Scientist: How does the starting antibody Fv sit on its target, the bacterial copper chaperone CopZ?

Target: MKITTFTAPEIECQGCASAIKKSVGAIAGVSEVQVDVDAKRVTIQHEDATPVSAITAAVEKAGFSALEA

Starting design: VH: QLQLQESGPGLVKPSETLTLTCTVSGGSISLNNIYWVWIRQPPGKGLEWIGHIDASGSTNYNPSLKSRVTVSVDTSKNQFSLKLNSVAATDTALYYCARLFGFDDFALLSIWGQGTLVTVSS VL: QSALTQPASVSGSPGQSITISCTGTSSDIGYGDYVSWYQQHPGKAPELMIYKVSERHSGVSDRFSGSKSGNTASLTISGLQAEDEADYYCSSLDSSDRLVFGGGTKLTVL

Structure prediction before any mutation:
Amino acid sequence: MKITTFTAPEIECQGCASAIKKSVGAIAGVSEVQVDVDAKRVTIQHEDATPVSAITAAVEKAGFSALEA
Amino acid sequence: QLQLQESGPGLVKPSETLTLTCTVSGGSISLNNIYWVWIRQPPGKGLEWIGHIDASGSTNYNPSLKSRVTVSVDTSKNQFSLKLNSVAATDTALYYCARLFGFDDFALLSIWGQGTLVTVSS
Amino acid sequence: QSALTQPASVSGSPGQSITISCTGTSSDIGYGDYVSWYQQHPGKAPELMIYKVSERHSGVSDRFSGSKSGNTASLTISGLQAEDEADYYCSSLDSSDRLVFGGGTKLTVL
């Protein structure tokens, strides 16, 4: 299991958090998505085999940037 | 953080074209599910949607203004623009640019510029 | 002219609750859950208070609540305070992805 963390400055509210969780949570090998709305930080728990590039692509598809924390 | 700033003339003569630009700073204009919006408010009156554009250049306009309105995006400058042709006194208003997040089941229109007053007068 | 109808003004005393209505059609308010409410103080841009009918935007007091029934949305402000005196606008996206606003409601706190 790996943990990936990034900043998404476009996060404004729990609605944004739900959109990110929905998009990233659909990826095979992702077990948990946590969003801190105040810090604009996303933390993903996933299998080692899950590509980080797939995670960041899902975040960007939802309309958010995935910036290194 | 993300900020929007309107720029353009404060005074435009009747029958001329109004051109306004919104500069986006602290974030990219080229994001999915983001629509760049123009809204106006005549003095002492309510809010009126003018139109919006996404990063691909796809537009939607208020039908009452559609014949006179063009909204465009310049991704290289991180800007989007409003062009309103053949202005009249009734186009005098405070003009806002704004960012709309459009998700499948809800929308957020939370980030607005300060607004710029445009007066149409001889 | 606005597609969404709001009362022109409402008033209340400090500590009371007030409700502002926003009536549209099945093509906008009744179409989806895109109702939003904005507060605008004089000389300032509108601020988003409520989105998705009833969700408070970040930093908005729980004194503000939203609901809808059929083609009518409502904003309720409880525990009225002097700083609540402002103009309030509803909005929705319609079935053609057009943004529509109500005509605005001036809230006076007496």

Colleague: Every structure and binding effect here is a computed prediction, not a measurement. Numbering runs sequentially along each chain. Target loop residue E12 forms a salt bridge with VH R99 and hydrogen bonds with VH S110, VL H57 and, through its backbone, VL S58. VL Y51 and VH F106 and L108 cover target C13 and G15, where that loop enters a helix. VH F101 and F103 lie against target F64, while CDR-H1 reaches target E10, E60 and A62.

Scientist: In the first round, does the variant with VH L109F and VL E55D hold the target more tightly?

Colleague: Seemingly not; its predicted grip loosens. Neither original residue, in CDR-H3 and CDR-L2 respectively, touches CopZ steadily, and the variant cannot be placed reliably, so contacts don't explain the loss.

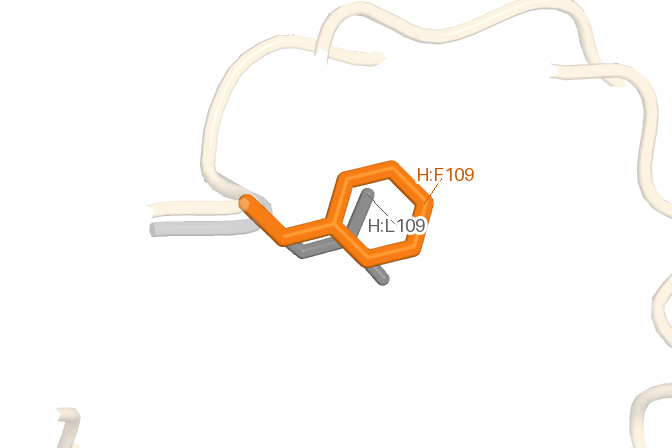
VH L109F, with no target residue near enough to draw; close-ups show old side chains gray, new ones orange and target residues blue. Dashes in these pictures mark polar contacts in a single prediction; the description keeps to bonds found in a majority of the models.

Scientist: Briefly, what is the expected effect of VH R99E with VL Y51K?

Colleague: They are expected to diminish binding greatly, and no clear pose emerges. An acid replaces the positive partner of target E12, probably repelling it, while lysine replaces the ring covering target C13 and G15. Either swap could be responsible.

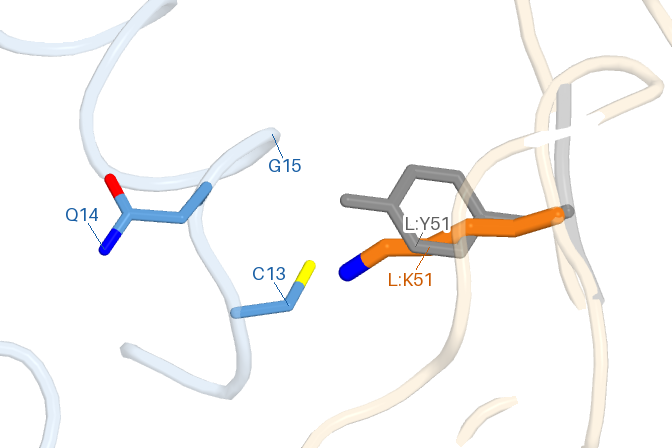
VL Y51K, laid onto the earlier design's pose, beside target C13, Q14 and G15.

Scientist: If VL H57F were the only difference from the running best, would binding remain the same?

Colleague: No, it is predicted to increase. This CDR-L2 position gives up its hydrogen bond to target E12, but phenylalanine rests against both E12 and C13, and VH I111 now meets E12 too. The added packing seems to outweigh that bond. The swap carries forward.

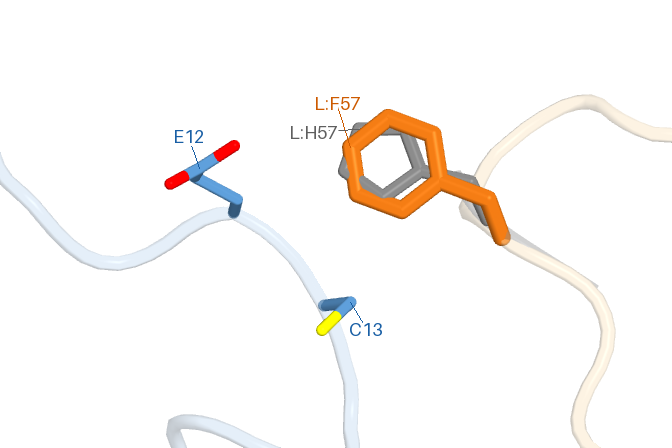
VL H57F beside target E12 and C13.

Scientist: Could VH F106L with L108P weaken the interaction?

Colleague: Yes, it is predicted to weaken sharply, leaving the pose uncertain. The original CDR-H3 residues cover target G15 and C13 respectively. Glycine leaves a flat surface that may suit a ring better than leucine, and proline may distort the binder's loop.

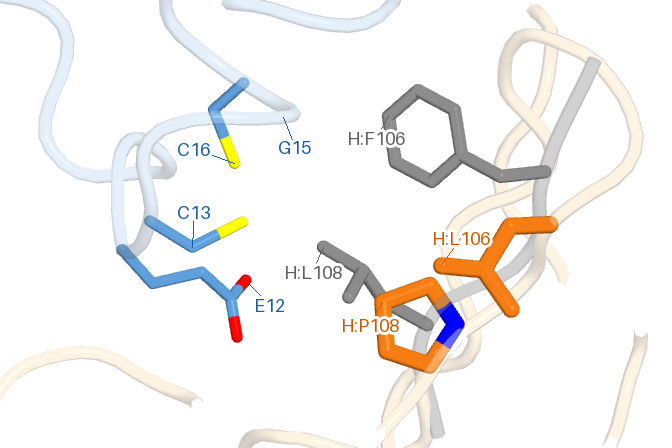
VH F106L and L108P beside target E12, C13, G15 and C16.

Scientist: Does the variant with VH R99N and VL F57N hold on more tightly?

Colleague: Seemingly not; its modelled grip is far looser, with no dependable placement. Neutral asparagine cannot replace arginine's salt bridge to target E12, and it offers E12 and C13 less surface than phenylalanine does. Both losses may matter.

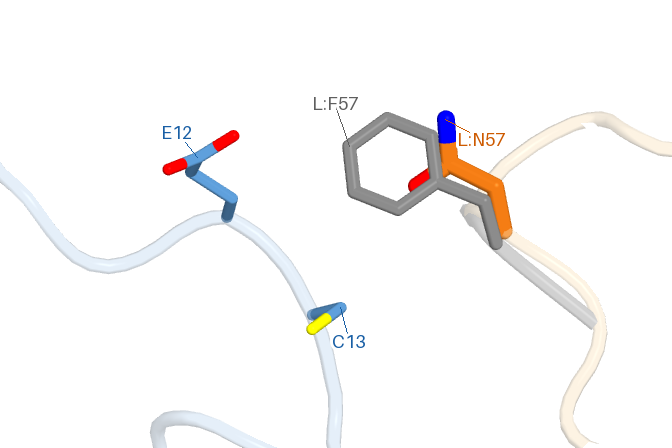
VL F57N, laid onto the earlier design's pose, beside target E12 and C13.

Scientist: What effect should I expect from VL Y51S?

Colleague: Expect much weaker binding. This framework tyrosine lies over target C13 and G15 and hydrogen-bonds to the G15 backbone. The variant's pose is unresolved, but serine, despite keeping a hydroxyl, is probably too short for either job.

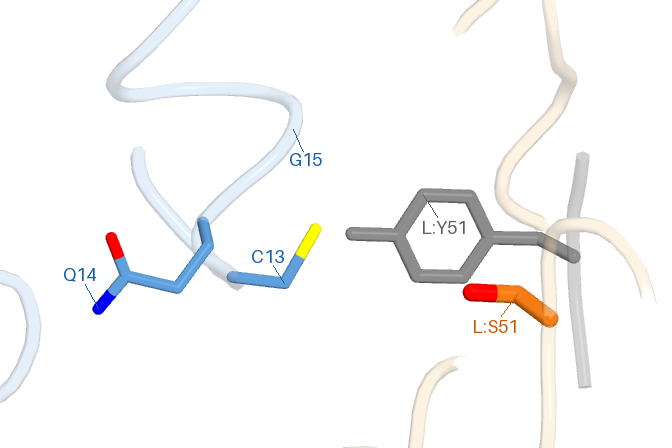
VL Y51S beside target C13, Q14 and G15.

Scientist: With only VH N33F and F103M added to the running best, would binding stay the same?

Colleague: No, predicted binding falls steeply. In CDR-H1, phenylalanine lacks the amide that can bond to the backbone of target A62. In CDR-H3, methionine replaces a ring touching target A19 and F64. Crowding at VH position 33 is possible, but there is no trustworthy pose to check.

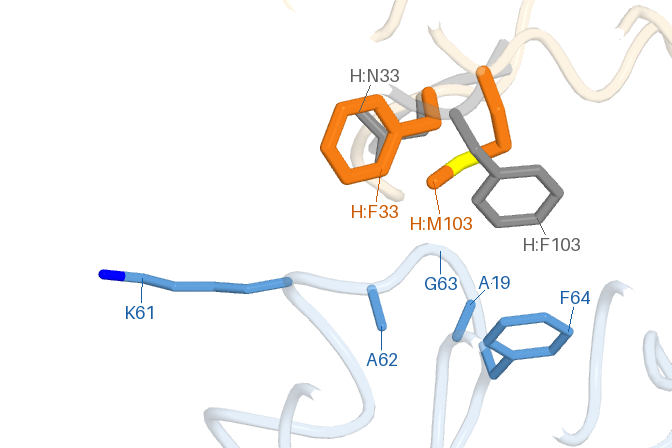
VH N33F and F103M near target A19, A62 and F64.

Scientist: Could VH S110K weaken the interaction?

Colleague: Yes, severely, according to the prediction. Lysine near the acidic target E12 sounds attractive, but this CDR-H3 serine already hydrogen-bonds to it, and VH R99 supplies a positive charge. A long side chain may not fit, though the new arrangement is uncertain.

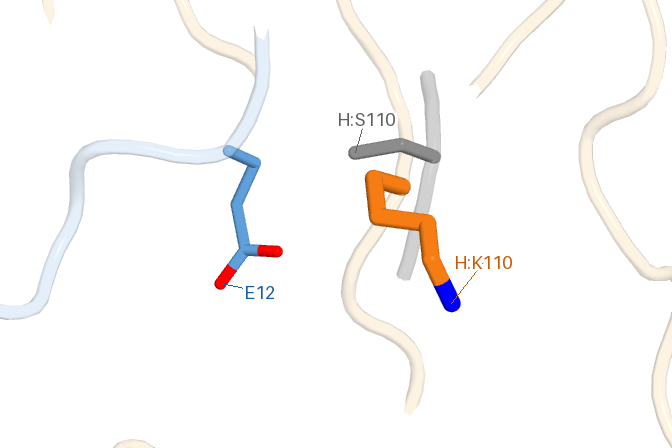
VH S110K beside target E12.

Scientist: Does VH L31N with N32R give a tighter hold?

Colleague: Seemingly not; the computed hold loosens. In CDR-H1, position 31 trades packing against target E10 for a hydrogen bond. Position 32 loses its bond to the target E60 backbone and its contact with K61, and the arginine only grazes target G63. The new bond apparently cannot compensate.

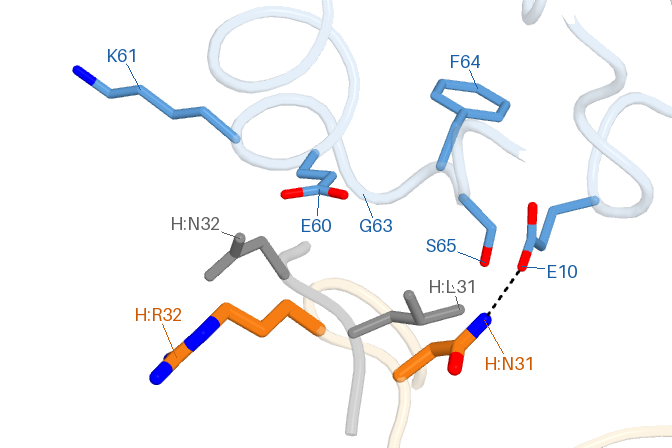
VH L31N and N32R near target E10, E60, K61 and G63.

Scientist: In short, what should VH L31G with S56G do?

Colleague: They are expected to diminish binding greatly, with no settled pose. The leucine touching target E10 disappears, whereas the CDR-H2 serine has no lasting contact to lose. Glycines could also make both loops floppier.

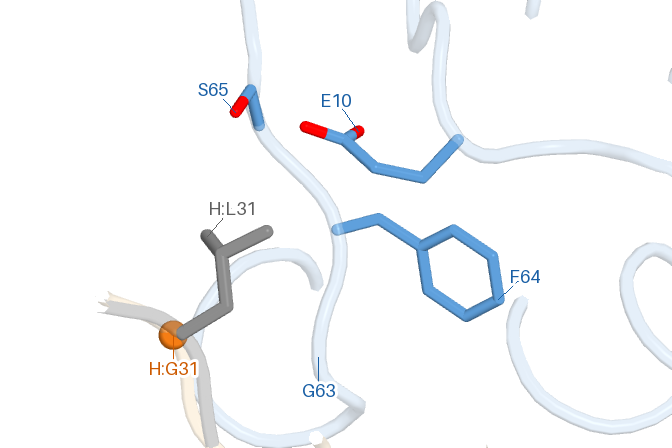
VH L31G, laid onto the earlier design's pose, near target E10, G63, F64 and S65.

Scientist: If VH R99K and F101Y were the only differences, would binding be unchanged?

Colleague: No, modelled binding increases, and both CDR-H3 swaps join the running best. Lysine keeps the salt bridge to target E12. Tyrosine still touches target F64 but leaves E10 and G63 for A62, hydrogen-bonding to its backbone. Meanwhile, VH D104 pairs with target K22, VH N33 bonds to the target K61 backbone, and VH F103 shifts from target F64 to A62. The new polar contacts plausibly help, though neither swap can take sole credit.

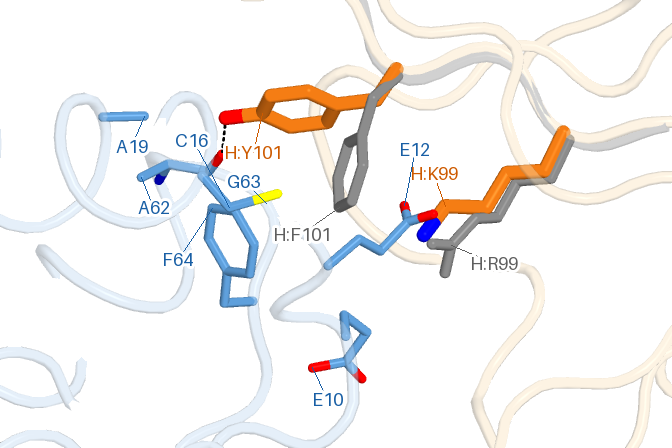
VH R99K and F101Y near target E10, E12, A62 and F64.

Scientist: Could VH N33L with F103N weaken the interaction?

Colleague: Unlikely; the pair is predicted to strengthen it, and carries forward. Leucine rests on target A62, replacing hydrogen bonds to the K61 and A62 backbone, while VH N103 merely brushes target A19, where the ring covered A19 and A62. The salt bridge to target K22 passes from VH D104 to D105. VH N32 and Y101 also stop packing against target K61 and A62, respectively. With so much lost, the contacts don't readily explain the gain.

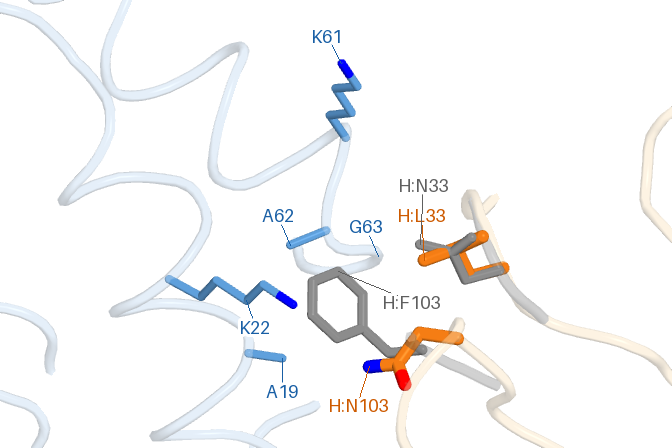
VH N33L and F103N near target A19, K22, K61 and A62.

Scientist: Does the variant with VH K99R and Y101F grip more tightly?

Colleague: Seemingly not; its predicted grip is much looser. Arginine still pairs with target E12, and phenylalanine touches target G63 and F64, but the bond to the A62 backbone disappears, as does the bridge from VH D105 to target K22. This reversal supports lysine and tyrosine as a pair without separating their contributions.

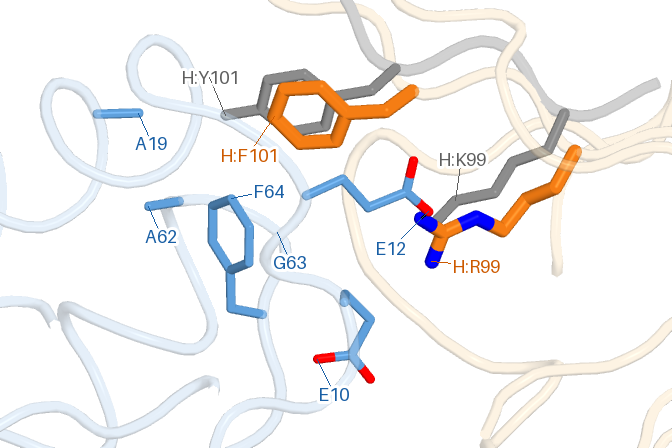
VH K99R and Y101F near target E12, A62, G63 and F64.

Scientist: What is the expected effect of VH I111V?

Colleague: Essentially none is expected, so the running best keeps isoleucine. The shorter valine in CDR-H3 hardly reaches target E12, and VH L108 loses touch with it too, while VH F106 gains contact with target A19. These changes may offset each other.

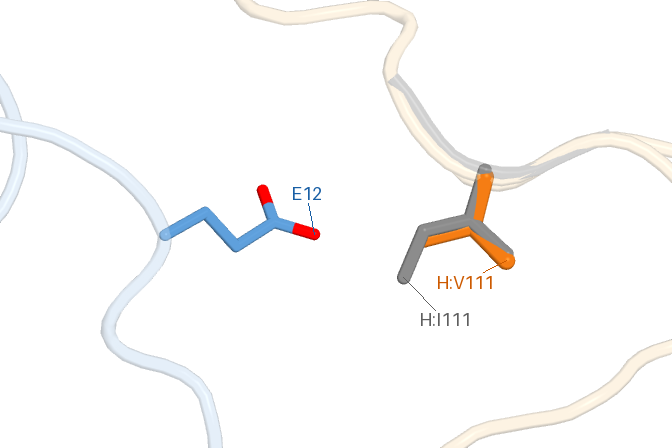
VH I111V beside target E12.

Scientist: Would binding remain the same with just VH N32S and VL F57P?

Colleague: No, it is predicted to drop sharply. Serine keeps the bond to the target E60 backbone and adds contact with K61, but proline loses the ring's packing against target E12 and C13. VL S58 no longer bonds to the E12 backbone, and VH D105 parts from target K22. Disruption of CDR-L2 is plausible, although this round doesn't isolate it.

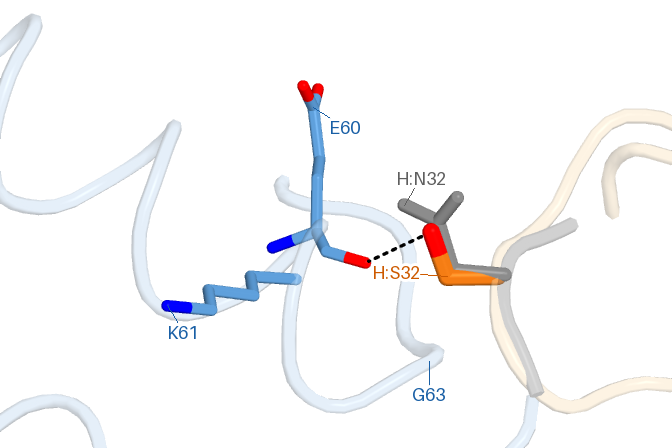
VH N32S beside target E60, K61 and G63.

Scientist: Which design comes out best overall?

Colleague: The one carrying VL H57F with VH N33L, R99K, F101Y and F103N. It has a confidently modelled interface and is predicted to bind far better than the start.

Its sequence: VH: QLQLQESGPGLVKPSETLTLTCTVSGGSISLNLIYWVWIRQPPGKGLEWIGHIDASGSTNYNPSLKSRVTVSVDTSKNQFSLKLNSVAATDTALYYCAKLYGNDDFALLSIWGQGTLVTVSS VL: QSALTQPASVSGSPGQSITISCTGTSSDIGYGDYVSWYQQHPGKAPELMIYKVSERFSGVSDRFSGSKSGNTASLTISGLQAEDEADYYCSSLDSSDRLVFGGGTKLTVL

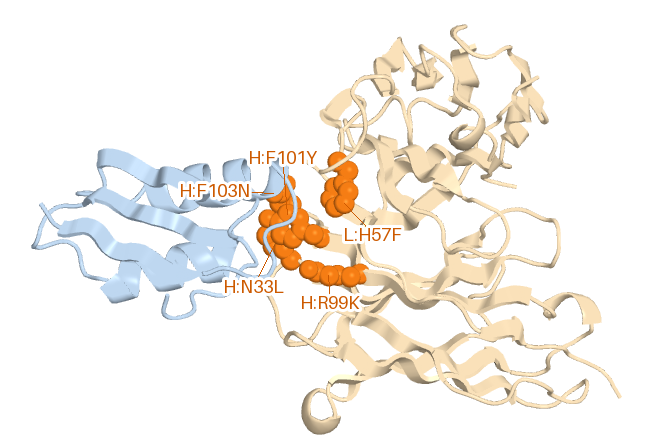
The whole final complex, with the target pale blue, the binder pale orange and side chains that differ from the start as orange spheres.

Scientist: So what does CopZ want from a binder?

Colleague: The predictions favor surrounding target E12 with a positive charge at VH 99, a small hydrogen-bonding serine at VH 110 and phenylalanine at VL 57, with either isoleucine or valine at VH 111. They favor aromatic and hydrophobic cover over target C13 and G15, from VL Y51 and VH F106 and L108.

Around target A62 and F64, they favor VH Y101, whose hydroxyl can bond to backbone, together with VH K99, and VH L33 together with N103. In that setting, VH D105 supplies an acid for target K22, while VH L31 and N32 meet target E10 and the E60 backbone.

The clearest swaps to avoid are VL Y51S and VH S110K. On the evidence of paired swaps only, the predictions also disfavor removing the positive charge at VH 99, replacing the leucine at VH 31 with asparagine or glycine, and putting proline at VH 108 or VL 57.